# Side-chain swaps in a minibinder against an ECF sigma factor

The target was an RNA polymerase sigma-70 factor (ECF subfamily) from Gammaproteobacteria.

Target sequence: MSRPITLETVYKAHHPWLSSWLQKRLGCHAQAADIAQDAFIKLLVKPQHFSQLDDAKAFITTIAKGLCIDHWRRKKIEQAWLESMQQAADTVTLDEAEQRVIIDTLIVLDEWLAKLPQEVSHAFIASQVQGFTYAEIAQQLNLSERTIKRYIAQALVHCAKLAI

Starting binder: DKKREVKNAFRYAFKLLREAVDDVFEKREEDDDEDDEEREEEIEEAFAEAFRALREAHRLAKELKNQ

Folding the sequences together gives this model.
Amino acid sequence: MSRPITLETVYKAHHPWLSSWLQKRLGCHAQAADIAQDAFIKLLVKPQHFSQLDDAKAFITTIAKGLCIDHWRRKKIEQAWLESMQQAADTVTLDEAEQRVIIDTLIVLDEWLAKLPQEVSHAFIASQVQGFTYAEIAQQLNLSERTIKRYIAQALVHCAKLAI
Amino acid sequence: DKKREVKNAFRYAFKLLREAVDDVFEKREEDDDEDDEEREEEIEEAFAEAFRALREAHRLAKELKNQ
């Protein structure tokens, strides 16, 4: 009967590889280091039992992939919001703490909307983050304004009925 | 002035939006009342109001920019 592999052993065996793998995907050493650490924190909080280091590698890689997806989603929302505010830069300035709350709230909504068709999520971001009119969004997506209104209503109902 | 009006419009819209998000989390924590159609309608209206306020804030910002 073999002993379970410890988290310390998994960390020592796979952290250097995971950090390098993340750096290739993210293009930033500091962000890769942060996500690698978060992946191992998730393993620490919800311990697993592995009989082989390759099983542990596959598991931690799956966690890291999810964190990368979350990272890119957050960056997309942040960029869209900052670009919208730059259009109003001479007229409106929210302080850094206010902007962080706004961005965090929008990220939660985007995550909730991720289960819907991509065009619904696009319509939400374009309307509520970027401030486009329904007519402008309809032109961007080659759809009717009625369809855009339906997508926004669908997003609204979905968020209200979430059982997370 | 108009700059302050736009700034306050965004603050108001995101206050409503944050409250609607918090309502969803609060509903989820009330397991014994999970079939509460009236609560879901109230939350739906909260999001509708937040989204309307957010679009109005964007409209005001565009008006100011176009001056």

Every structure and binding outcome described here was predicted by computation rather than measured.

## Design 1: Met43 and Asp51

Relative to the starting binder, the initial reference, methionine in place of Ile43 and aspartate in place of Phe51 were predicted to weaken binding. Ile43 had touched target Ala160, while Phe51 had nestled among target Phe124, Gln128, Ile152 and Leu156. No reliable pose emerged, but a charge plausibly suited that largely nonpolar pocket poorly.

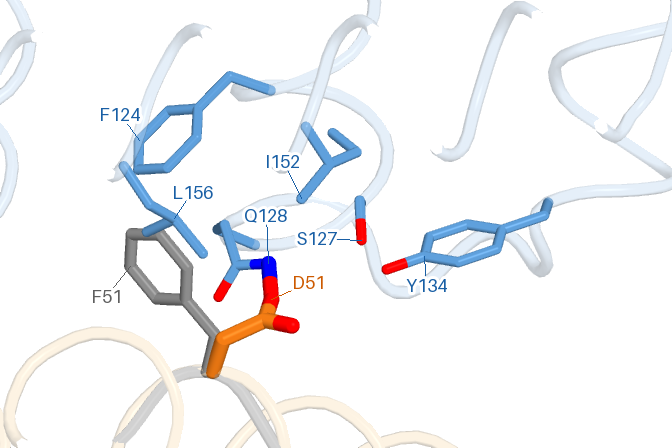
Aspartate (orange) in place of Phe51 (gray), with target residues including Phe124, Ile152 and Leu156 (blue). These views use one predicted model apiece and draw its polar contacts as dashes; a bond that most other predictions lack is treated as absent in the text.

## Design 2: Ile6, Met17 and Tyr54

Isoleucine in place of Val6, methionine in place of Leu17 and tyrosine in place of Leu54 gave worse predicted binding than the reference. On the target, Val6 had met Val92, Leu17 had met Thr105 and Leu109, and Leu54 had met Gln128. The variant could not be placed confidently, leaving the cause unresolved.

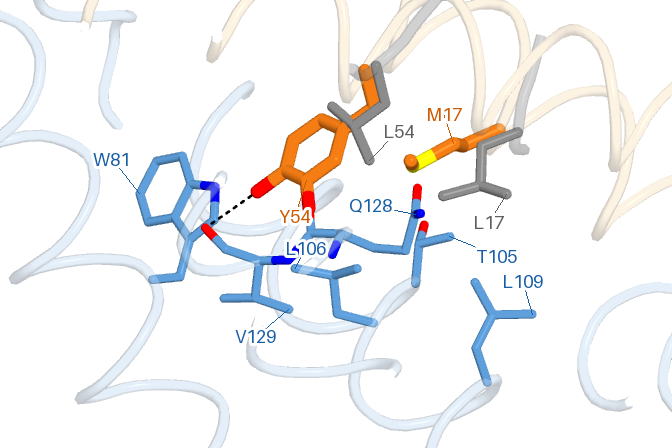
Tyrosine in place of Leu54 and methionine in place of Leu17, near target Thr105, Leu109 and Gln128.

## Design 3: Ile21, Lys29 and Phe54

A variant with isoleucine in place of Val21, lysine in place of Glu29 and phenylalanine in place of Leu54 was expected to bind less tightly than the reference. Val21 had rested on target Leu109 and Trp112, whereas Glu29 had no stable partner. Without a dependable pose, no single swap could be blamed.

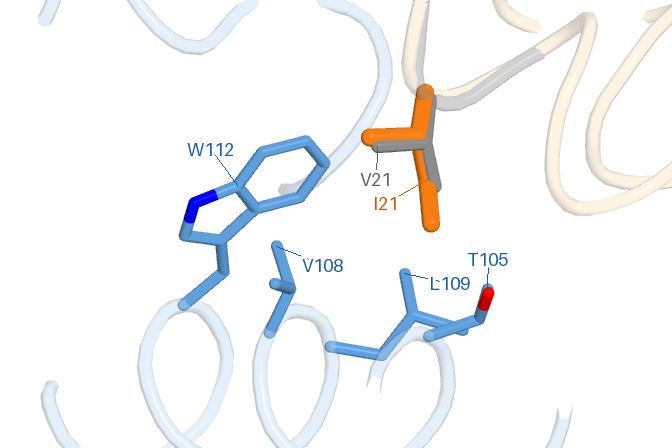
Isoleucine in place of Val21, overlaid on the reference pose beside target Leu109 and Trp112.

## Design 4: Ile21 and Lys55

In the model, isoleucine in place of Val21 and lysine in place of Arg55 appeared to impair binding. Arg55 had both lain against and hydrogen-bonded to target Tyr134. Lysine, lacking arginine's flat guanidinium group, may have filled that double role poorly, although the new pose was uncertain.

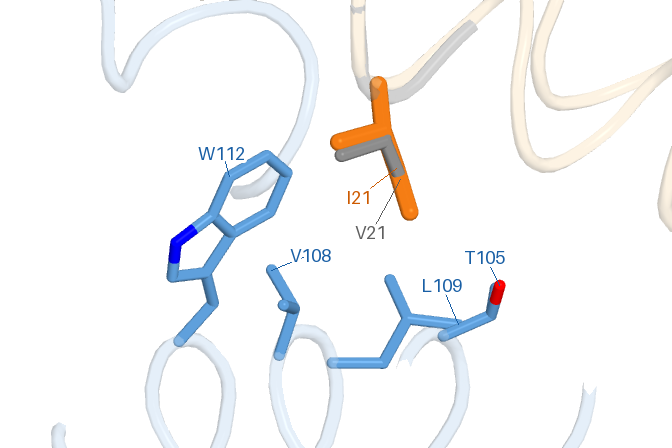
Isoleucine in place of Val21, near target Val108, Leu109 and Trp112.

## Design 5: Tyr14, Ile21 and Val40

When the binder carried tyrosine in place of Phe14, isoleucine in place of Val21 and valine in place of Glu40, its predicted affinity rose. Ile21 additionally reached target Val108, and Val40 added target Ala160 and Ile164 to the existing Lys161 contact. Tyr14 kept target Ile102 but left Trp81 and Leu106. Broader nonpolar packing may explain the gain, though Ile21 had also featured in two losses. This design became the reference.

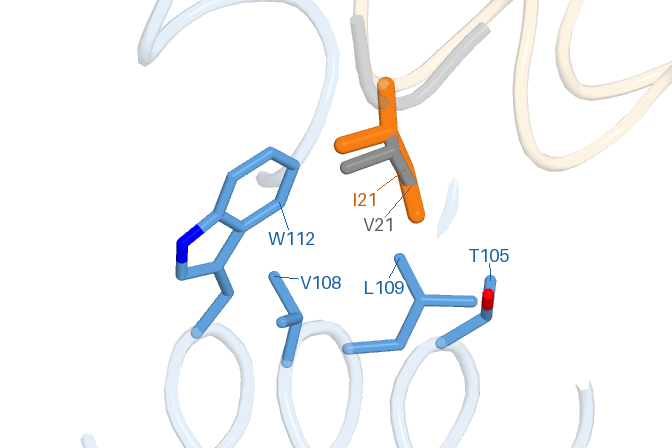
Isoleucine in place of Val21, with target Thr105, Val108, Leu109 and Trp112.

## Design 6: Trp14, Val21 and Asn44

Against the new reference, tryptophan in place of Tyr14, valine in place of Ile21 and asparagine in place of Glu44 sharply lowered computed affinity. Glu44 had lain on target Leu156 and Ala160. Tryptophan may have crowded target Ile102, and valine may have forfeited target Val108, but no trustworthy pose supported either idea.

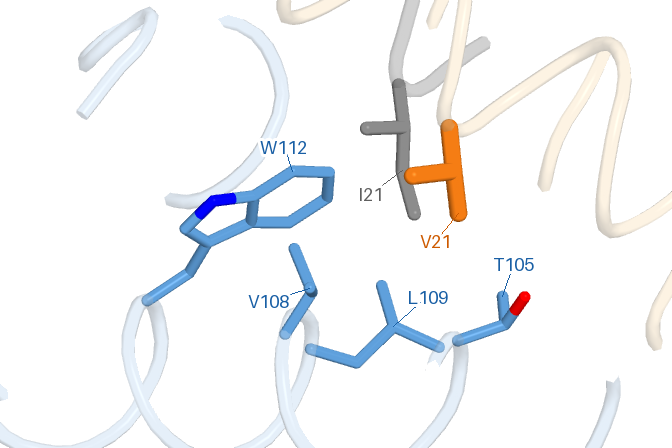
Valine in place of Ile21, beside target Val108, Leu109 and Trp112.

## Design 7: Leu24 and Ser62

Compared with the reference, leucine in place of Val24 and serine in place of Lys62 were predicted to make binding far worse. Val24 had fitted against target Trp112, Leu162 and Ala163. Lys62 had hydrogen-bonded to the backbone of target Gly131 and paired with target Glu136. The pose was unresolved, but neutral serine cannot form that salt bridge.

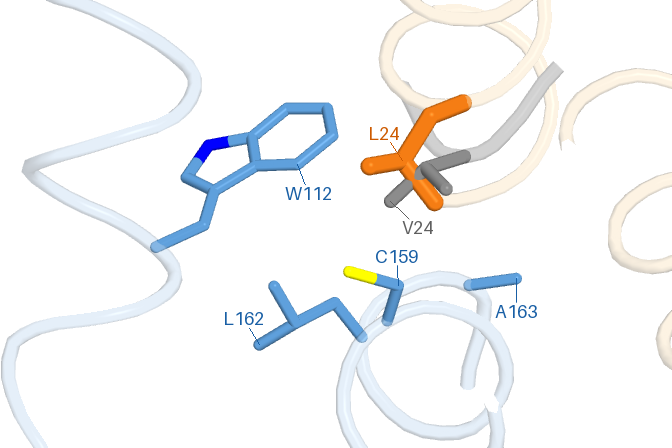
Leucine in place of Val24, near target Trp112, Leu162 and Ala163.

## Design 8: Lys18 and Gln54

Lysine in place of Arg18 and glutamine in place of Leu54 gave better predicted binding than the reference. Position 18 still only grazed target Thr105. Gln54 preserved the packing on target Gln128 and added a hydrogen bond to its backbone, which leucine's side chain cannot make. This may have helped, as may new bonds from binder Arg39 and His58 to the target backbone at Ala163 and Val129. Both swaps were carried forward.

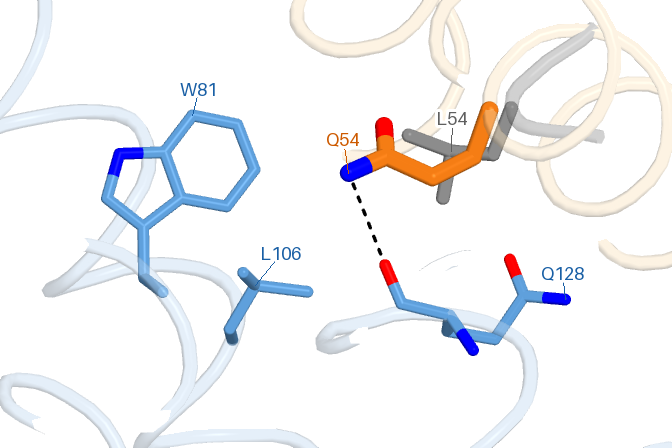
Glutamine in place of Leu54, with target Trp81, Leu106 and Gln128.

## Design 9: Thr7, Ala28 and Ala54

The variant with threonine in place of Lys7, alanine in place of Arg28 and alanine in place of Gln54 was expected to bind far less tightly. The alanines lost hold of target Ala163 and Gln128, and the pose shifted, taking position 7 from target Leu94 to Leu156. Trimming side chains on both helices probably removed anchors that positioned the binder.

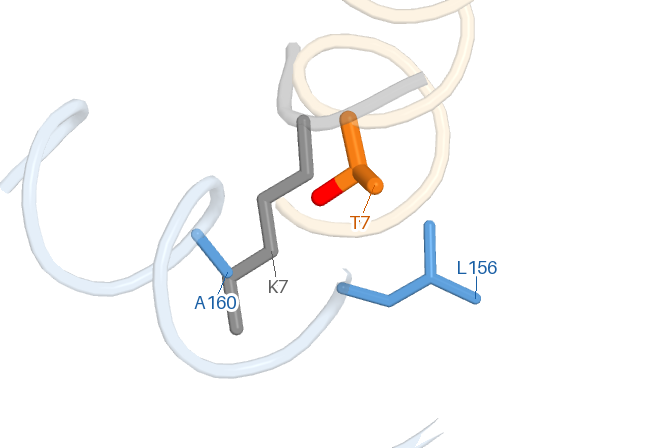
Threonine in place of Lys7 near target Leu156 and Ala160, with the reference binder overlaid on the new pose.

## Design 10: Ile7 and Ile24

As modelled, isoleucine in place of both Lys7 and Val24 left a much poorer binder. Both positions kept their partners, so their contacts did not explain the drop. Elsewhere, binder Phe10 lost target Trp81, and binder Tyr14 traded target Val101 and Thr105 for Leu106.

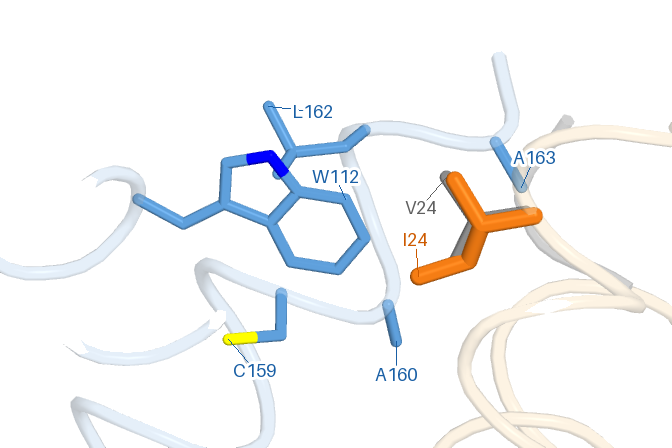
Isoleucine in place of Val24, beside target Trp112, Leu162 and Ala163.

## Design 11: Gln11, Asn36 and Leu51

With glutamine in place of Arg11, asparagine in place of Asp36 and leucine in place of Phe51, predicted affinity fell. Position 11 exchanged its salt bridge to target Glu98 for a hydrogen bond, and Asn36 only brushed target Ile164. The smaller Leu51 no longer reached target Phe124 or Leu156. Lost charge pairing and an underfilled pocket were both plausible causes.

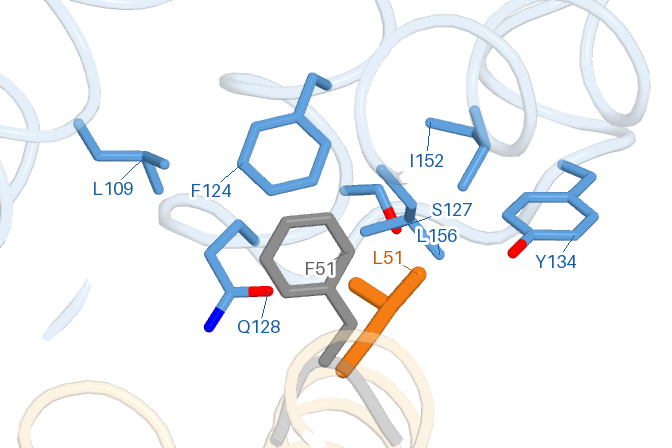
Leucine in place of Phe51, among target Phe124, Gln128, Ile152 and Leu156.

## Design 12: Arg10, Gly11 and Ile62

With the reference as baseline, arginine in place of Phe10, glycine in place of Arg11 and isoleucine in place of Lys62 greatly reduced computed affinity. No convincing pose was found. The swaps removed the ring that had covered target Trp81 and Met85, along with the charges paired with target Glu98 and Glu136. Glycine may also have loosened the helix.

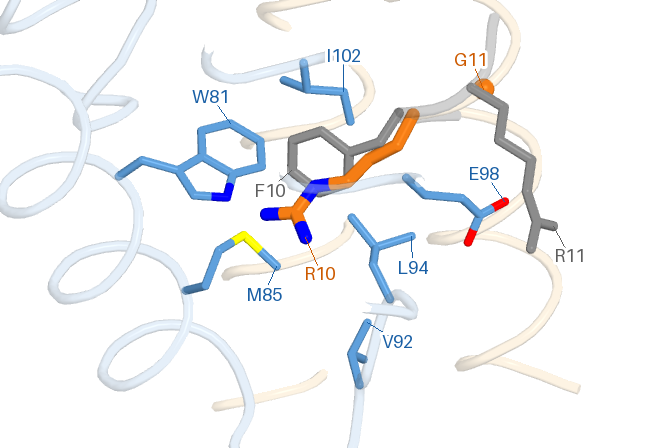
Arginine in place of Phe10 and glycine in place of Arg11, overlaid on the reference pose near target Trp81, Met85 and Glu98.

## Design 13: Glu40, Ile44 and Arg58

Relative to the reference, glutamate in place of Val40, isoleucine in place of Glu44 and arginine in place of His58 were predicted to weaken binding. Ile44 settled onto target Leu156, Val157 and Ala160, but Glu40 lost that alanine. Arg58 hydrogen-bonded to target Ser84 instead of the target backbone at Gln128 and Val129. The losses apparently outweighed the added packing.

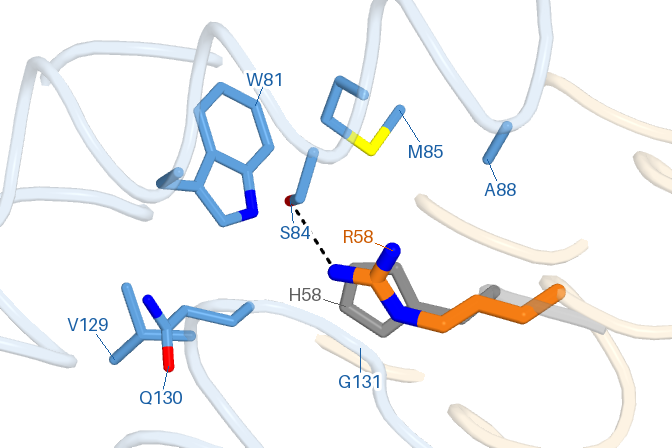
Arginine in place of His58, near target Ser84, Val129 and Gly131.

## Design 14: Tyr28 and Tyr48

Tyrosine in place of both Arg28 and Ala48 gave far worse predicted binding. Position 28 moved from target Ala163 to Ile164, and Tyr48 engaged target Leu156 more fully. The bulky rings may have disturbed the wider fit, since binder Val24 lost target Ala163 and binder Tyr14 left target Val101 and Thr105.

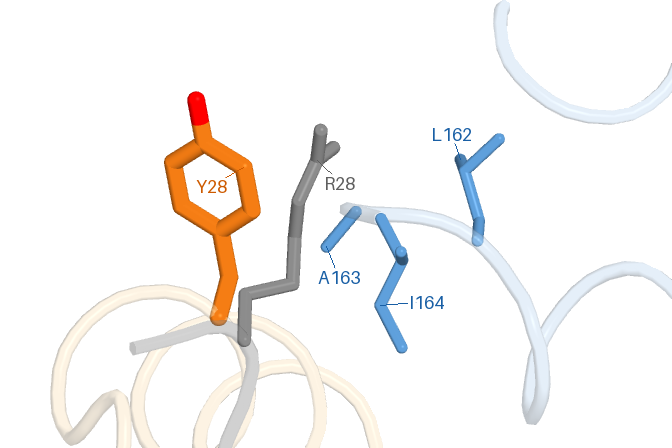
Tyrosine in place of Arg28, beside target Leu162, Ala163 and Ile164.

## Design 15: Leu3, Gly48 and Arg62

A variant with leucine in place of Lys3, glycine in place of Ala48 and arginine in place of Lys62 was expected to bind less tightly. Position 3 slid from target Thr91 to Val92, and position 48 remained marginal. Despite keeping its charge, position 62 lost the salt bridge to target Glu136, a possible cost alongside glycine's low helix propensity.

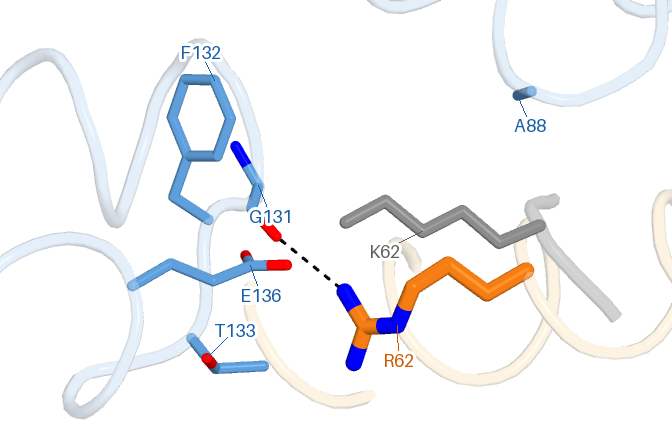
Arginine in place of Lys62, near target Gly131 and Glu136.

## Design 16: Lys25, Lys39 and Tyr54

In the model, lysine in place of both Phe25 and Arg39, with tyrosine in place of Gln54, appeared to improve binding. Position 25 largely withdrew from target Trp112, and position 39 lost its bond to target Ala163. Tyr54 left target Gln128 for the nonpolar Ile102 and Leu106, where its ring may have compensated. Because Tyr54 had also been part of the loss in design 2, any benefit probably depended on the accompanying residues. All three swaps were retained.

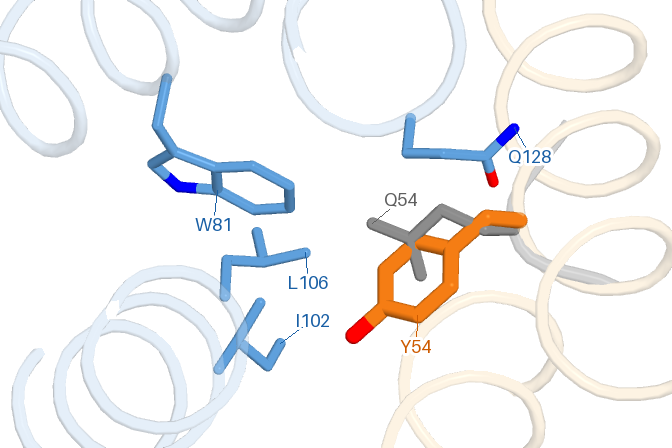
Tyrosine in place of Gln54, with target Ile102, Leu106 and Gln128.

## What the predictions favored

Design 16 was the best overall, combining the swaps of designs 5, 8 and 16, and was predicted to bind far better than the starting binder.

Final binder: DKKREVKNAFRYAYKLLKEAIDDVKEKREEDDDEDDEEKVEEIEEAFAEAFRAYREAHRLAKELKNQ

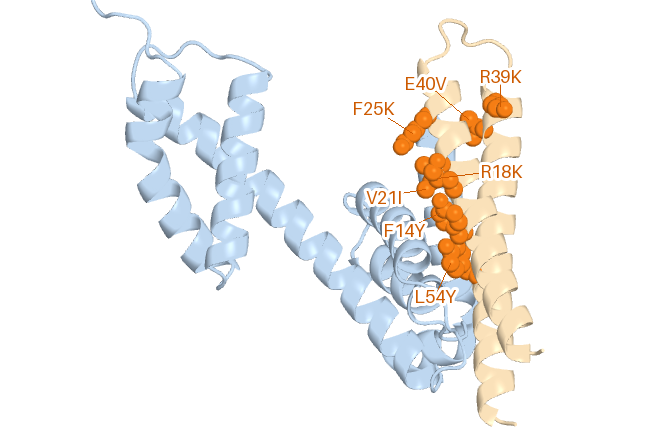
The final complex, with the target pale blue, the binder pale orange and side chains changed from the start as orange spheres.

The predictions favored a broad nonpolar face across both binder helices. On the first, aromatic Phe10 covered target Trp81 and Met85, and Tyr14 covered target Val101, Ile102 and Thr105, a patch it partly left in several poorer designs. Aliphatic Leu17, Ile21 and Val24 lined the surface around target Leu109 and Trp112. On the second, Val40 and Phe47 met target Ala160, Phe51 filled the pocket at target Phe124, and Tyr54 reached target Ile102 and Leu106.

Among polar contacts, the models favored Arg11 and Lys62 opposite target Glu98 and Glu136, with Arg55 bonded to target Tyr134 and His58 to the backbone of target Gln128. They disfavored designs that replaced these residues, shrank or charged position 51, enlarged Val24, replaced Arg28 or put glycine in a helix. Since every swap came with others, these preferences remained inferences from combinations.